Design review of an antibody Fv against YtxJ

The target was the bacillithiol system redox-active protein YtxJ from Acidobacteriota, or possibly one domain of it: MKAQFKEFYEVEKLEELFKASHNKPVVFFKHSMTCPISKNVLREIAEVDSEIWLMVVQDARKVSNAFAEKTGIKHESPQTVVIKDGKPIYNASHYDATASDVESVISEFEAVK

The starting binder was this antibody Fv: VH: EVQLVESGGGLVQPGGSLRLSCAASGLTFNGNPMRWVRQAPGKGLEWVSLILSSGYAVYADSVKGRFIISRHNSKNILYLQMNSLRAEDTAVYFCARLIKRLKKEVWGQGTAVTVSA VL: DIQLTQSPSFLSASVGDRVTITCRASQGISKYAAWYQQKPGRAPKLLIYAASNLASGVPSRFSGSGSGTVFTLTISSLQPEDFATYYCQQHKKFPYTFGQGTKLEIK

A model of the two together, with the target as the first chain:
Amino acid sequence: MKAQFKEFYEVEKLEELFKASHNKPVVFFKHSMTCPISKNVLREIAEVDSEIWLMVVQDARKVSNAFAEKTGIKHESPQTVVIKDGKPIYNASHYDATASDVESVISEFEAVK
Amino acid sequence: EVQLVESGGGLVQPGGSLRLSCAASGLTFNGNPMRWVRQAPGKGLEWVSLILSSGYAVYADSVKGRFIISRHNSKNILYLQMNSLRAEDTAVYFCARLIKRLKKEVWGQGTAVTVSA
Amino acid sequence: DIQLTQSPSFLSASVGDRVTITCRASQGISKYAAWYQQKPGRAPKLLIYAASNLASGVPSRFSGSGSGTVFTLTISSLQPEDFATYYCQQHKKFPYTFGQGTKLEIK
Repeated sequence: MKAQFKEFYEVEKLEELFKASHNKPVVFFKHSMTCPISKNVLREIAEVDSEIWLMVVQDARKVSNAFAEKTGIKHESPQTVVIKDGKPIYNASHYDATASDVESVISEFEAVK
Repeated sequence: EVQLVESGGGLVQPGGSLRLSCAASGLTFNGNPMRWVRQAPGKGLEWVSLILSSGYAVYADSVKGRFIISRHNSKNILYLQMNSLRAEDTAVYFCARLIKRLKKEVWGQGTAVTVSA
Repeated sequence: DIQLTQSPSFLSASVGDRVTITCRASQGISKYAAWYQQKPGRAPKLLIYAASNLASGVPSRFSGSGSGTVFTLTISSLQPEDFATYYCQQHKKFPYTFGQGTKLEIK
């Protein structure tokens, strides 16, 4: 019952994850280590039972910027984005993110047996 | 202070169309899901539709294919386009949003839709 | 869809009473239950979110509990202004369905 956070730093990995989003939703979280709001929202998102791909802005500036360019979503931290079929289907900045909405969005694409 | 005001309700014949609007003030739509909930006369609450900030929309089965939720972020207006209306769509329609930072939800006053021959 | 069934559907109680309303989900919804109060002619008001968290401005006599499939709303000491209909709602899975409601009448 809890998030599996996975950090990444390379634009190449970002492209792989967007391609993988055609099979199932991919959850991204932009985190700022110096932002109290980001720490609180990270705690909320940690309740989502999914892999969550983490971009720590202080250490992953290049891929964070590439994400914003690729999606057209203004960079903010914290920021929670779910990608399906290469497109953002959920986008929430700061306290707007809720674990329940993210789980509900993911559930829309659960595989049928 | 955040306020939501619905408008656009009225009397319409079966098969007709109507567009509801929900105007927000005091806070922008960015990042917040917006939703429509309806209540038929003397009945309980029914979730109708939700739109995420991304534009991803979800509908109750009873309205899927007939209703279209949309949002205009720069104007802070939420819409519900209702097509192929039926008598069972008669209800007061509320728009609502969660303000998580304030631990509250804001609801509009509702707008009445009557579908009658 | 996840069906929510409230019990009782109607409840009559006196000022000062402890009142409990139950919401039962047709499948697990984790902690993703909310409770609403609605007075005639008005929009619903959020009371409890995530099963047990009190919404802003809601009196402390209201409380919620539960997880999984069974959730309760409790009013520890009923007041005259608590005359209303109460709804549960789940936020686990779209569509975010409501219970059928519990009408609370004050004796």

The site comprised a helix running from Ala99 to Phe109, a strand from Pro88 to Asn91, and the loop around Asp96. The heavy chain's CDR-H2 lay along the strand, while the light chain's CDR-L3 faced the helix. Binder residues carry the prefix H: or L:, target residues have none, and numbering is sequential along each chain. All structures and binding changes were computed, and none was measured in the lab.

For the first design, H:Asn32Asp/H:Tyr56Glu, modeling suggested a large loss of affinity relative to the starting binder. In CDR-H1, H:Asn32 had rested against Asp96. In CDR-H2, H:Tyr56 had covered Ile89 and Phe109 and hydrogen-bonded to Glu108. The variant could not be placed reliably. Both replacements would put a carboxylate near an acidic target residue, so repulsion and the missing ring were plausible causes.

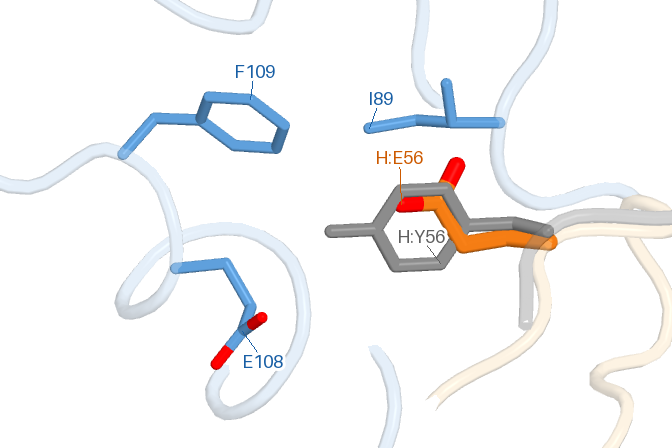
H:Tyr56Glu laid onto the earlier pose beside Ile89, Glu108 and Phe109, with the old side chain gray, the new one orange and target residues blue. Dashes in these pictures mark polar contacts in a single prediction; the text follows the consensus of the predictions, so the two can differ.

With H:Gly31Arg/H:Lys100Arg, predicted affinity showed no real departure from the starting binder, which remained the current lead. H:Arg31 reached Glu76 for a salt bridge, where glycine had only grazed the target. In CDR-H3, H:Arg100 lay against Tyr95, Asp96 and Thr98, giving up the lysine's salt bridge with Glu44 and hydrogen bond to the Ala97 backbone. The gains and losses may have canceled.

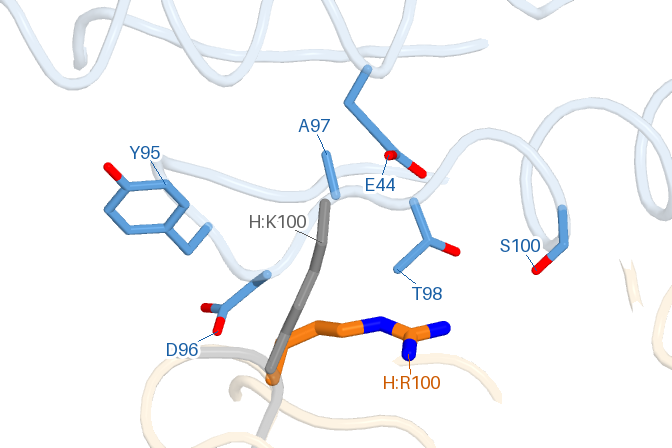
H:Lys100Arg with Glu44, Tyr95, Asp96, Ala97 and Thr98.

The next design carried H:Leu98Lys/L:Lys92Arg, and its computed affinity increased greatly, making it the current lead. L:Arg92 kept the salt bridge with Glu103 and the main-chain hydrogen bond to Ser104, and added a hydrogen bond to Ser107. A guanidinium group can serve several acceptors at once, which suits this polar helix face. H:Lys98, like the leucine, hardly reached Thr98, though its charge may have complemented the acidic surroundings. Neither replacement was tested alone.

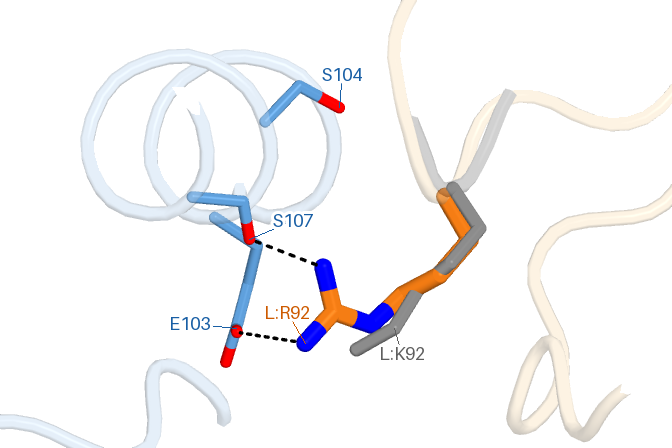
L:Lys92Arg with Glu103, Ser104 and Ser107.

The L:Arg92Lys/L:Tyr96Phe design was modeled as a much weaker binder than the current lead. The Fv adopted a different pose, in which L:Lys92 had left Glu103, Ser104 and Ser107 and only brushed Phe109. L:Tyr96 had hydrogen-bonded to Asp101 and Ser104, whereas phenylalanine, lacking the hydroxyl, sat against Glu108. Lysine at L:92 had supported the original pose in the starting binder, so the missing hydroxyl was the likelier cause of the move.

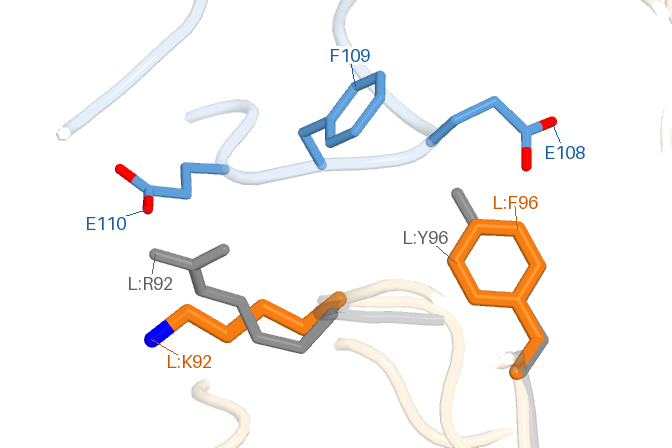
L:Arg92Lys/L:Tyr96Phe near Glu108, Phe109 and Glu110, with the earlier binder laid onto the new pose.

Upon L:Tyr32Ser/L:Tyr96Phe, the binder was predicted to lose much of its affinity. The pose changed again. In CDR-L1, L:Tyr32 had lain across Ser100 and Glu103, but the small serine hydrogen-bonded to the Phe109 backbone, while L:Phe96 met Glu108 and Phe109. This shift toward the helix's end occurred with L:Arg92 present, strengthening the suspicion that the L:Tyr96 hydroxyl helped position the Fv.

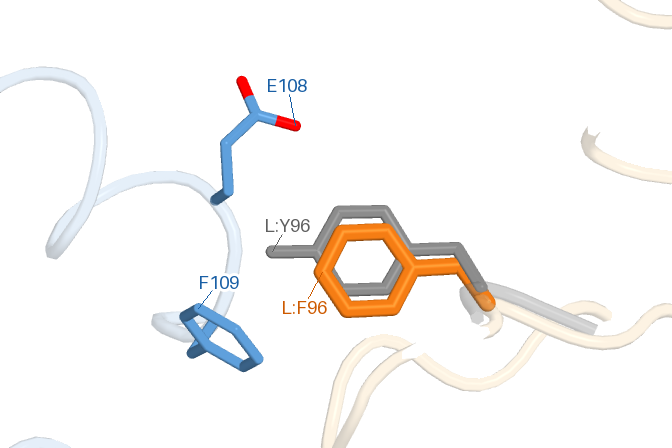
L:Tyr96Phe near Glu108 and Phe109, with the earlier binder laid onto the new pose.

For H:Pro33Lys/H:Tyr56Arg, the prediction was a decline in affinity from the current lead. H:Lys33 formed a salt bridge with Asp101, which proline had scarcely reached, and H:Arg56 formed one with Glu108. However, the tyrosine's cover over Ile89 and Phe109 disappeared. H:Ser54 also left Ile89, and H:Ser53 lost its hydrogen bond to the Asn91 backbone as both serines found other contacts along the strand. The new charge pairs apparently did not repay this disturbance.

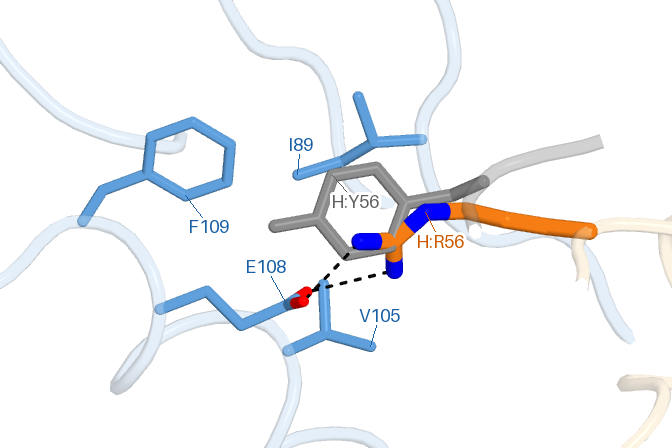
H:Tyr56Arg with Ile89, Val105, Glu108 and Phe109.

With H:Ser53Thr/L:Tyr96Ser, modeled affinity decreased sharply, and no dependable pose emerged. H:Ser53 had hydrogen-bonded to the Asn91 backbone, where threonine's extra methyl might crowd the fit. Serine at L:96 retained a hydroxyl, but was probably too short to reach Asp101 and Ser104 or replace the ring's contact with Ser104. Either replacement could have been responsible.

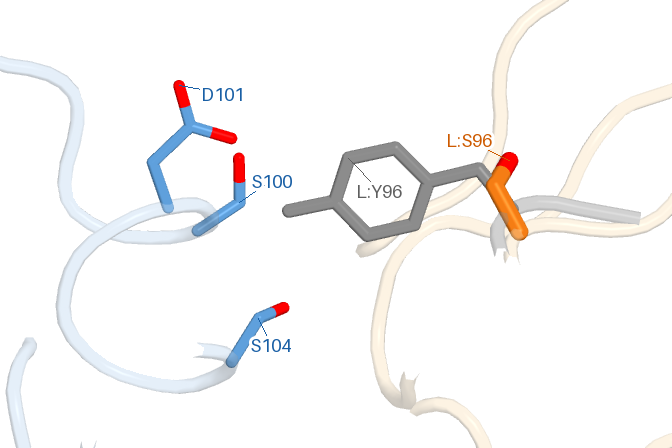
L:Tyr96Ser laid onto the earlier pose beside Ser100, Asp101 and Ser104.

The H:Asn30Asp/H:Lys100Pro design appeared in the model to be a stronger binder and became the current lead. The contacts at these positions did not explain why. H:Asp30 brought a like charge close to Asp96, and H:Pro100 touched only Thr98, giving up the Glu44 salt bridge and the contacts with Tyr95 and Ala97. H:Tyr56 also slipped off Ile89. However, H:Lys98 now formed a salt bridge with Asp101, perhaps because proline restrained CDR-H3 in a suitable shape.

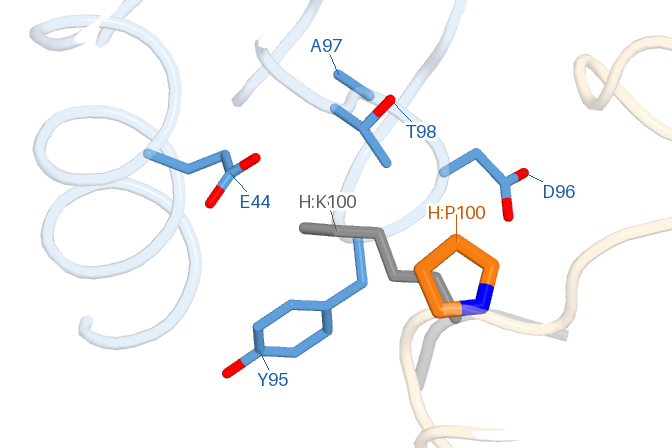
H:Lys100Pro with Glu44, Tyr95, Asp96, Ala97 and Thr98.

Modeling of H:Asp30Gly/L:Phe94Ala suggested a loss of affinity. Glycine removed the like charge near Asp96. Alanine, meanwhile, gave up the ring's packing against Ser104 and Glu108 and made a main-chain hydrogen bond to Glu108. Nearby, L:Arg92 lost its salt bridge with Glu103 and its bond to Ser104, and now held Ser107 through its main chain. The phenylalanine may therefore have helped seat CDR-L3 on the helix.

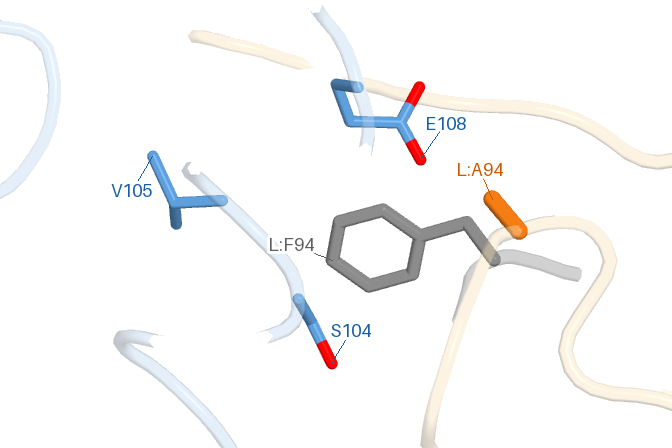
L:Phe94Ala with Ser104, Val105 and Glu108.

For H:Gly31Pro/H:Tyr56Arg, computed affinity fell far below that of the current lead. H:Pro31 made no consistent contact, where glycine had brushed Asn91 and Asp96. H:Arg56 lay on Ile89 and Phe109 this time, but lost the tyrosine's contact with Glu108. Arginine seemed able to supply only part of what tyrosine offered in each design, although proline might also have strained CDR-H1.

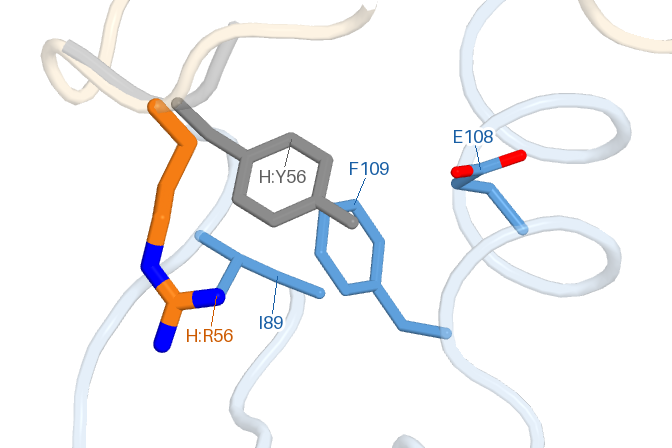
H:Tyr56Arg with Ile89, Glu108 and Phe109.

The L:Tyr32Glu/L:Tyr96Phe design came next, with greatly decreased predicted affinity. L:Tyr32 had covered Ala99, Ser100 and Glu103, where a glutamate would face a like charge. In the resulting altered pose, L:Glu32 rested on Phe109, and L:Phe96 met Glu108 and Phe109 instead of bonding to Ser104. Every design containing L:Tyr96Phe had moved, whatever its companion replacement, which again implicated the hydroxyl.

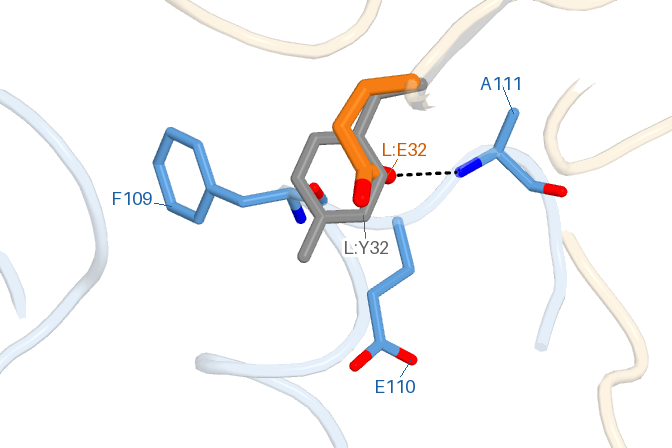
L:Tyr32Glu near Phe109, Glu110 and Ala111, with the earlier binder laid onto the new pose.

Carrying H:Arg101Trp/L:Lys31His, the Fv was modeled as a weaker binder than the current lead. The contacts offered little explanation: tryptophan lay on Tyr95 as arginine had, histidine made closer contact with Glu47, and the light chain gained hydrogen bonds to Lys2 and Glu103. Both replacements did remove positive charge facing an acidic surface, which may have weakened longer-range attraction.

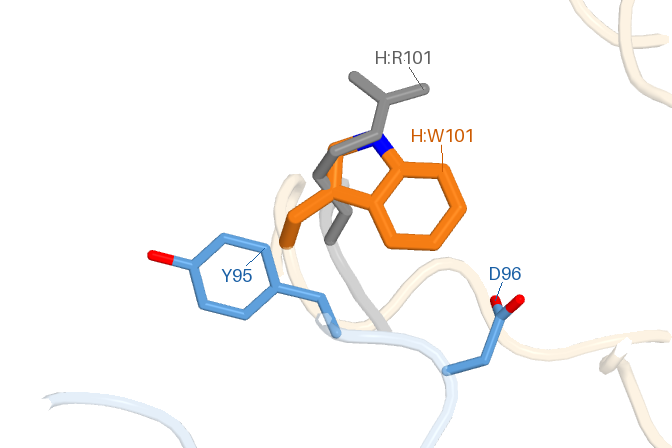
H:Arg101Trp with Tyr95 and Asp96.

Upon H:Pro100Gln/L:Phe94Val, the model indicated a large loss of affinity and gave no trustworthy pose. H:Pro100 had rested on Thr98, and L:Phe94 on Ser104 and Glu108. Glutamine may have loosened CDR-H3, although flexible lysine and arginine had both allowed a pose earlier. Valine, like alanine before it, probably lacked the reach and flat surface of phenylalanine.

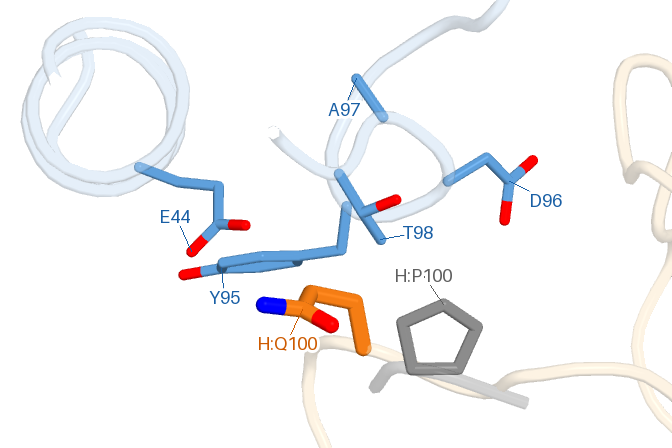
H:Pro100Gln with Glu44, Tyr95, Asp96, Ala97 and Thr98.

For H:Pro33Gln/L:Ser30Asn, the prediction was an improvement in affinity, and this design became the current lead. The H:Gln33 amide donated a hydrogen bond to Asp101, which proline could only lean against. L:Asn30 remained at the fringe near Lys2. Elsewhere, H:Tyr56 regained Ile89 and H:Arg101 engaged Asp96, while L:Tyr32 lost contact with Glu103. Glutamine was the more evident contributor, though its effect was not isolated.

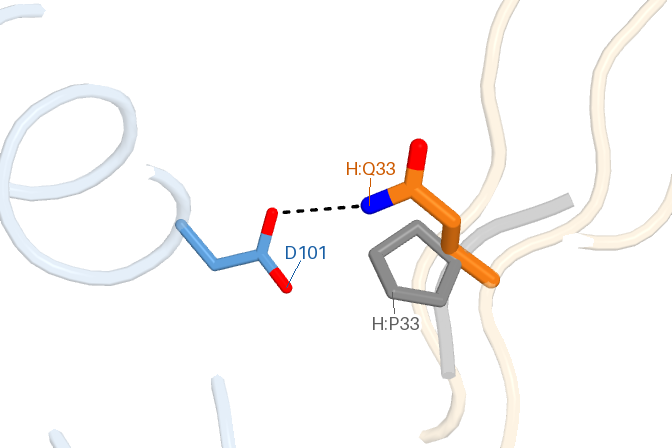
H:Pro33Gln with Asp101.

With H:Leu52Ile/H:Tyr56Ala, expected affinity decreased greatly relative to the current lead. Isoleucine sat on Tyr90 just as leucine had. Alanine, however, hardly reached Ile89 and Phe109 and lost the contact and hydrogen bond with Glu108. H:Arg101 also let go of Asp96. The missing tyrosine was the likelier cause, in keeping with the other replacements at H:56.

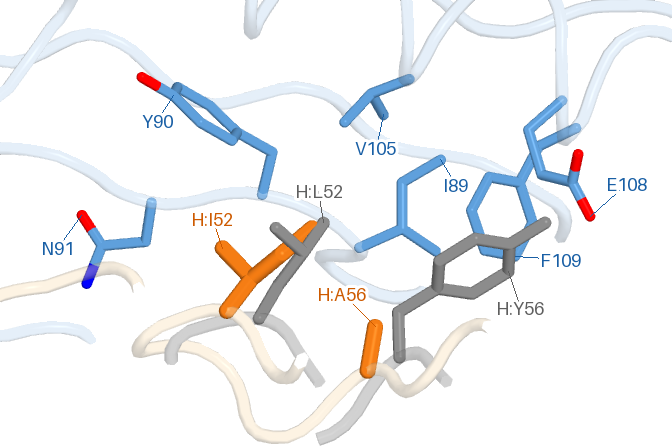
H:Leu52Ile/H:Tyr56Ala with Ile89, Tyr90, Glu108 and Phe109.

The best design overall combined H:Asn30Asp/H:Pro33Gln/H:Leu98Lys/H:Lys100Pro with L:Ser30Asn/L:Lys92Arg. It had a confidently modeled interface and was predicted to bind far better than the starting Fv.

Its sequence was: VH: EVQLVESGGGLVQPGGSLRLSCAASGLTFDGNQMRWVRQAPGKGLEWVSLILSSGYAVYADSVKGRFIISRHNSKNILYLQMNSLRAEDTAVYFCARKIPRLKKEVWGQGTAVTVSA VL: DIQLTQSPSFLSASVGDRVTITCRASQGINKYAAWYQQKPGRAPKLLIYAASNLASGVPSRFSGSGSGTVFTLTISSLQPEDFATYYCQQHRKFPYTFGQGTKLEIK

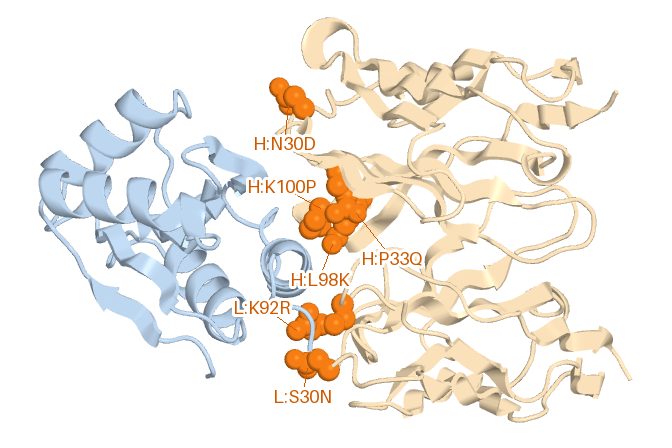
The whole final complex, with the target pale blue, the binder pale orange and side chains that differ from the start as orange spheres.

Taken together, the predictions favored a binder that held the strand and helix with aromatic side chains and well-placed hydrogen bonds. They favored tyrosine at H:56, with its ring over Ile89 and Phe109 and its hydroxyl at Glu108, alongside H:Leu52 on Tyr90 and small serines at H:53 and H:54 bonding to the strand backbone. On the helix they favored L:Tyr96 bonding to Ser104, L:Phe94 against Ser104 and Glu108, and L:Tyr32 over Ser100.

Around this core, the predictions favored cations and hydrogen-bond donors for the target's acids: L:Arg92 at Glu103, H:Lys98 and H:Gln33 at Asp101, H:Arg101 at Asp96 and L:Lys31 at Glu47, with proline at H:100 possibly shaping CDR-H3. They argued against shrinking the aromatic residues, removing the L:Tyr96 hydroxyl, or trading H:Tyr56 for a charged side chain, even one that could form a salt bridge. Added acids at H:32, H:56 and L:32 also appeared in designs predicted to bind much more weakly, although peripheral H:Asp30 was tolerated. Because replacements always came in pairs, each of these preferences remained an inference.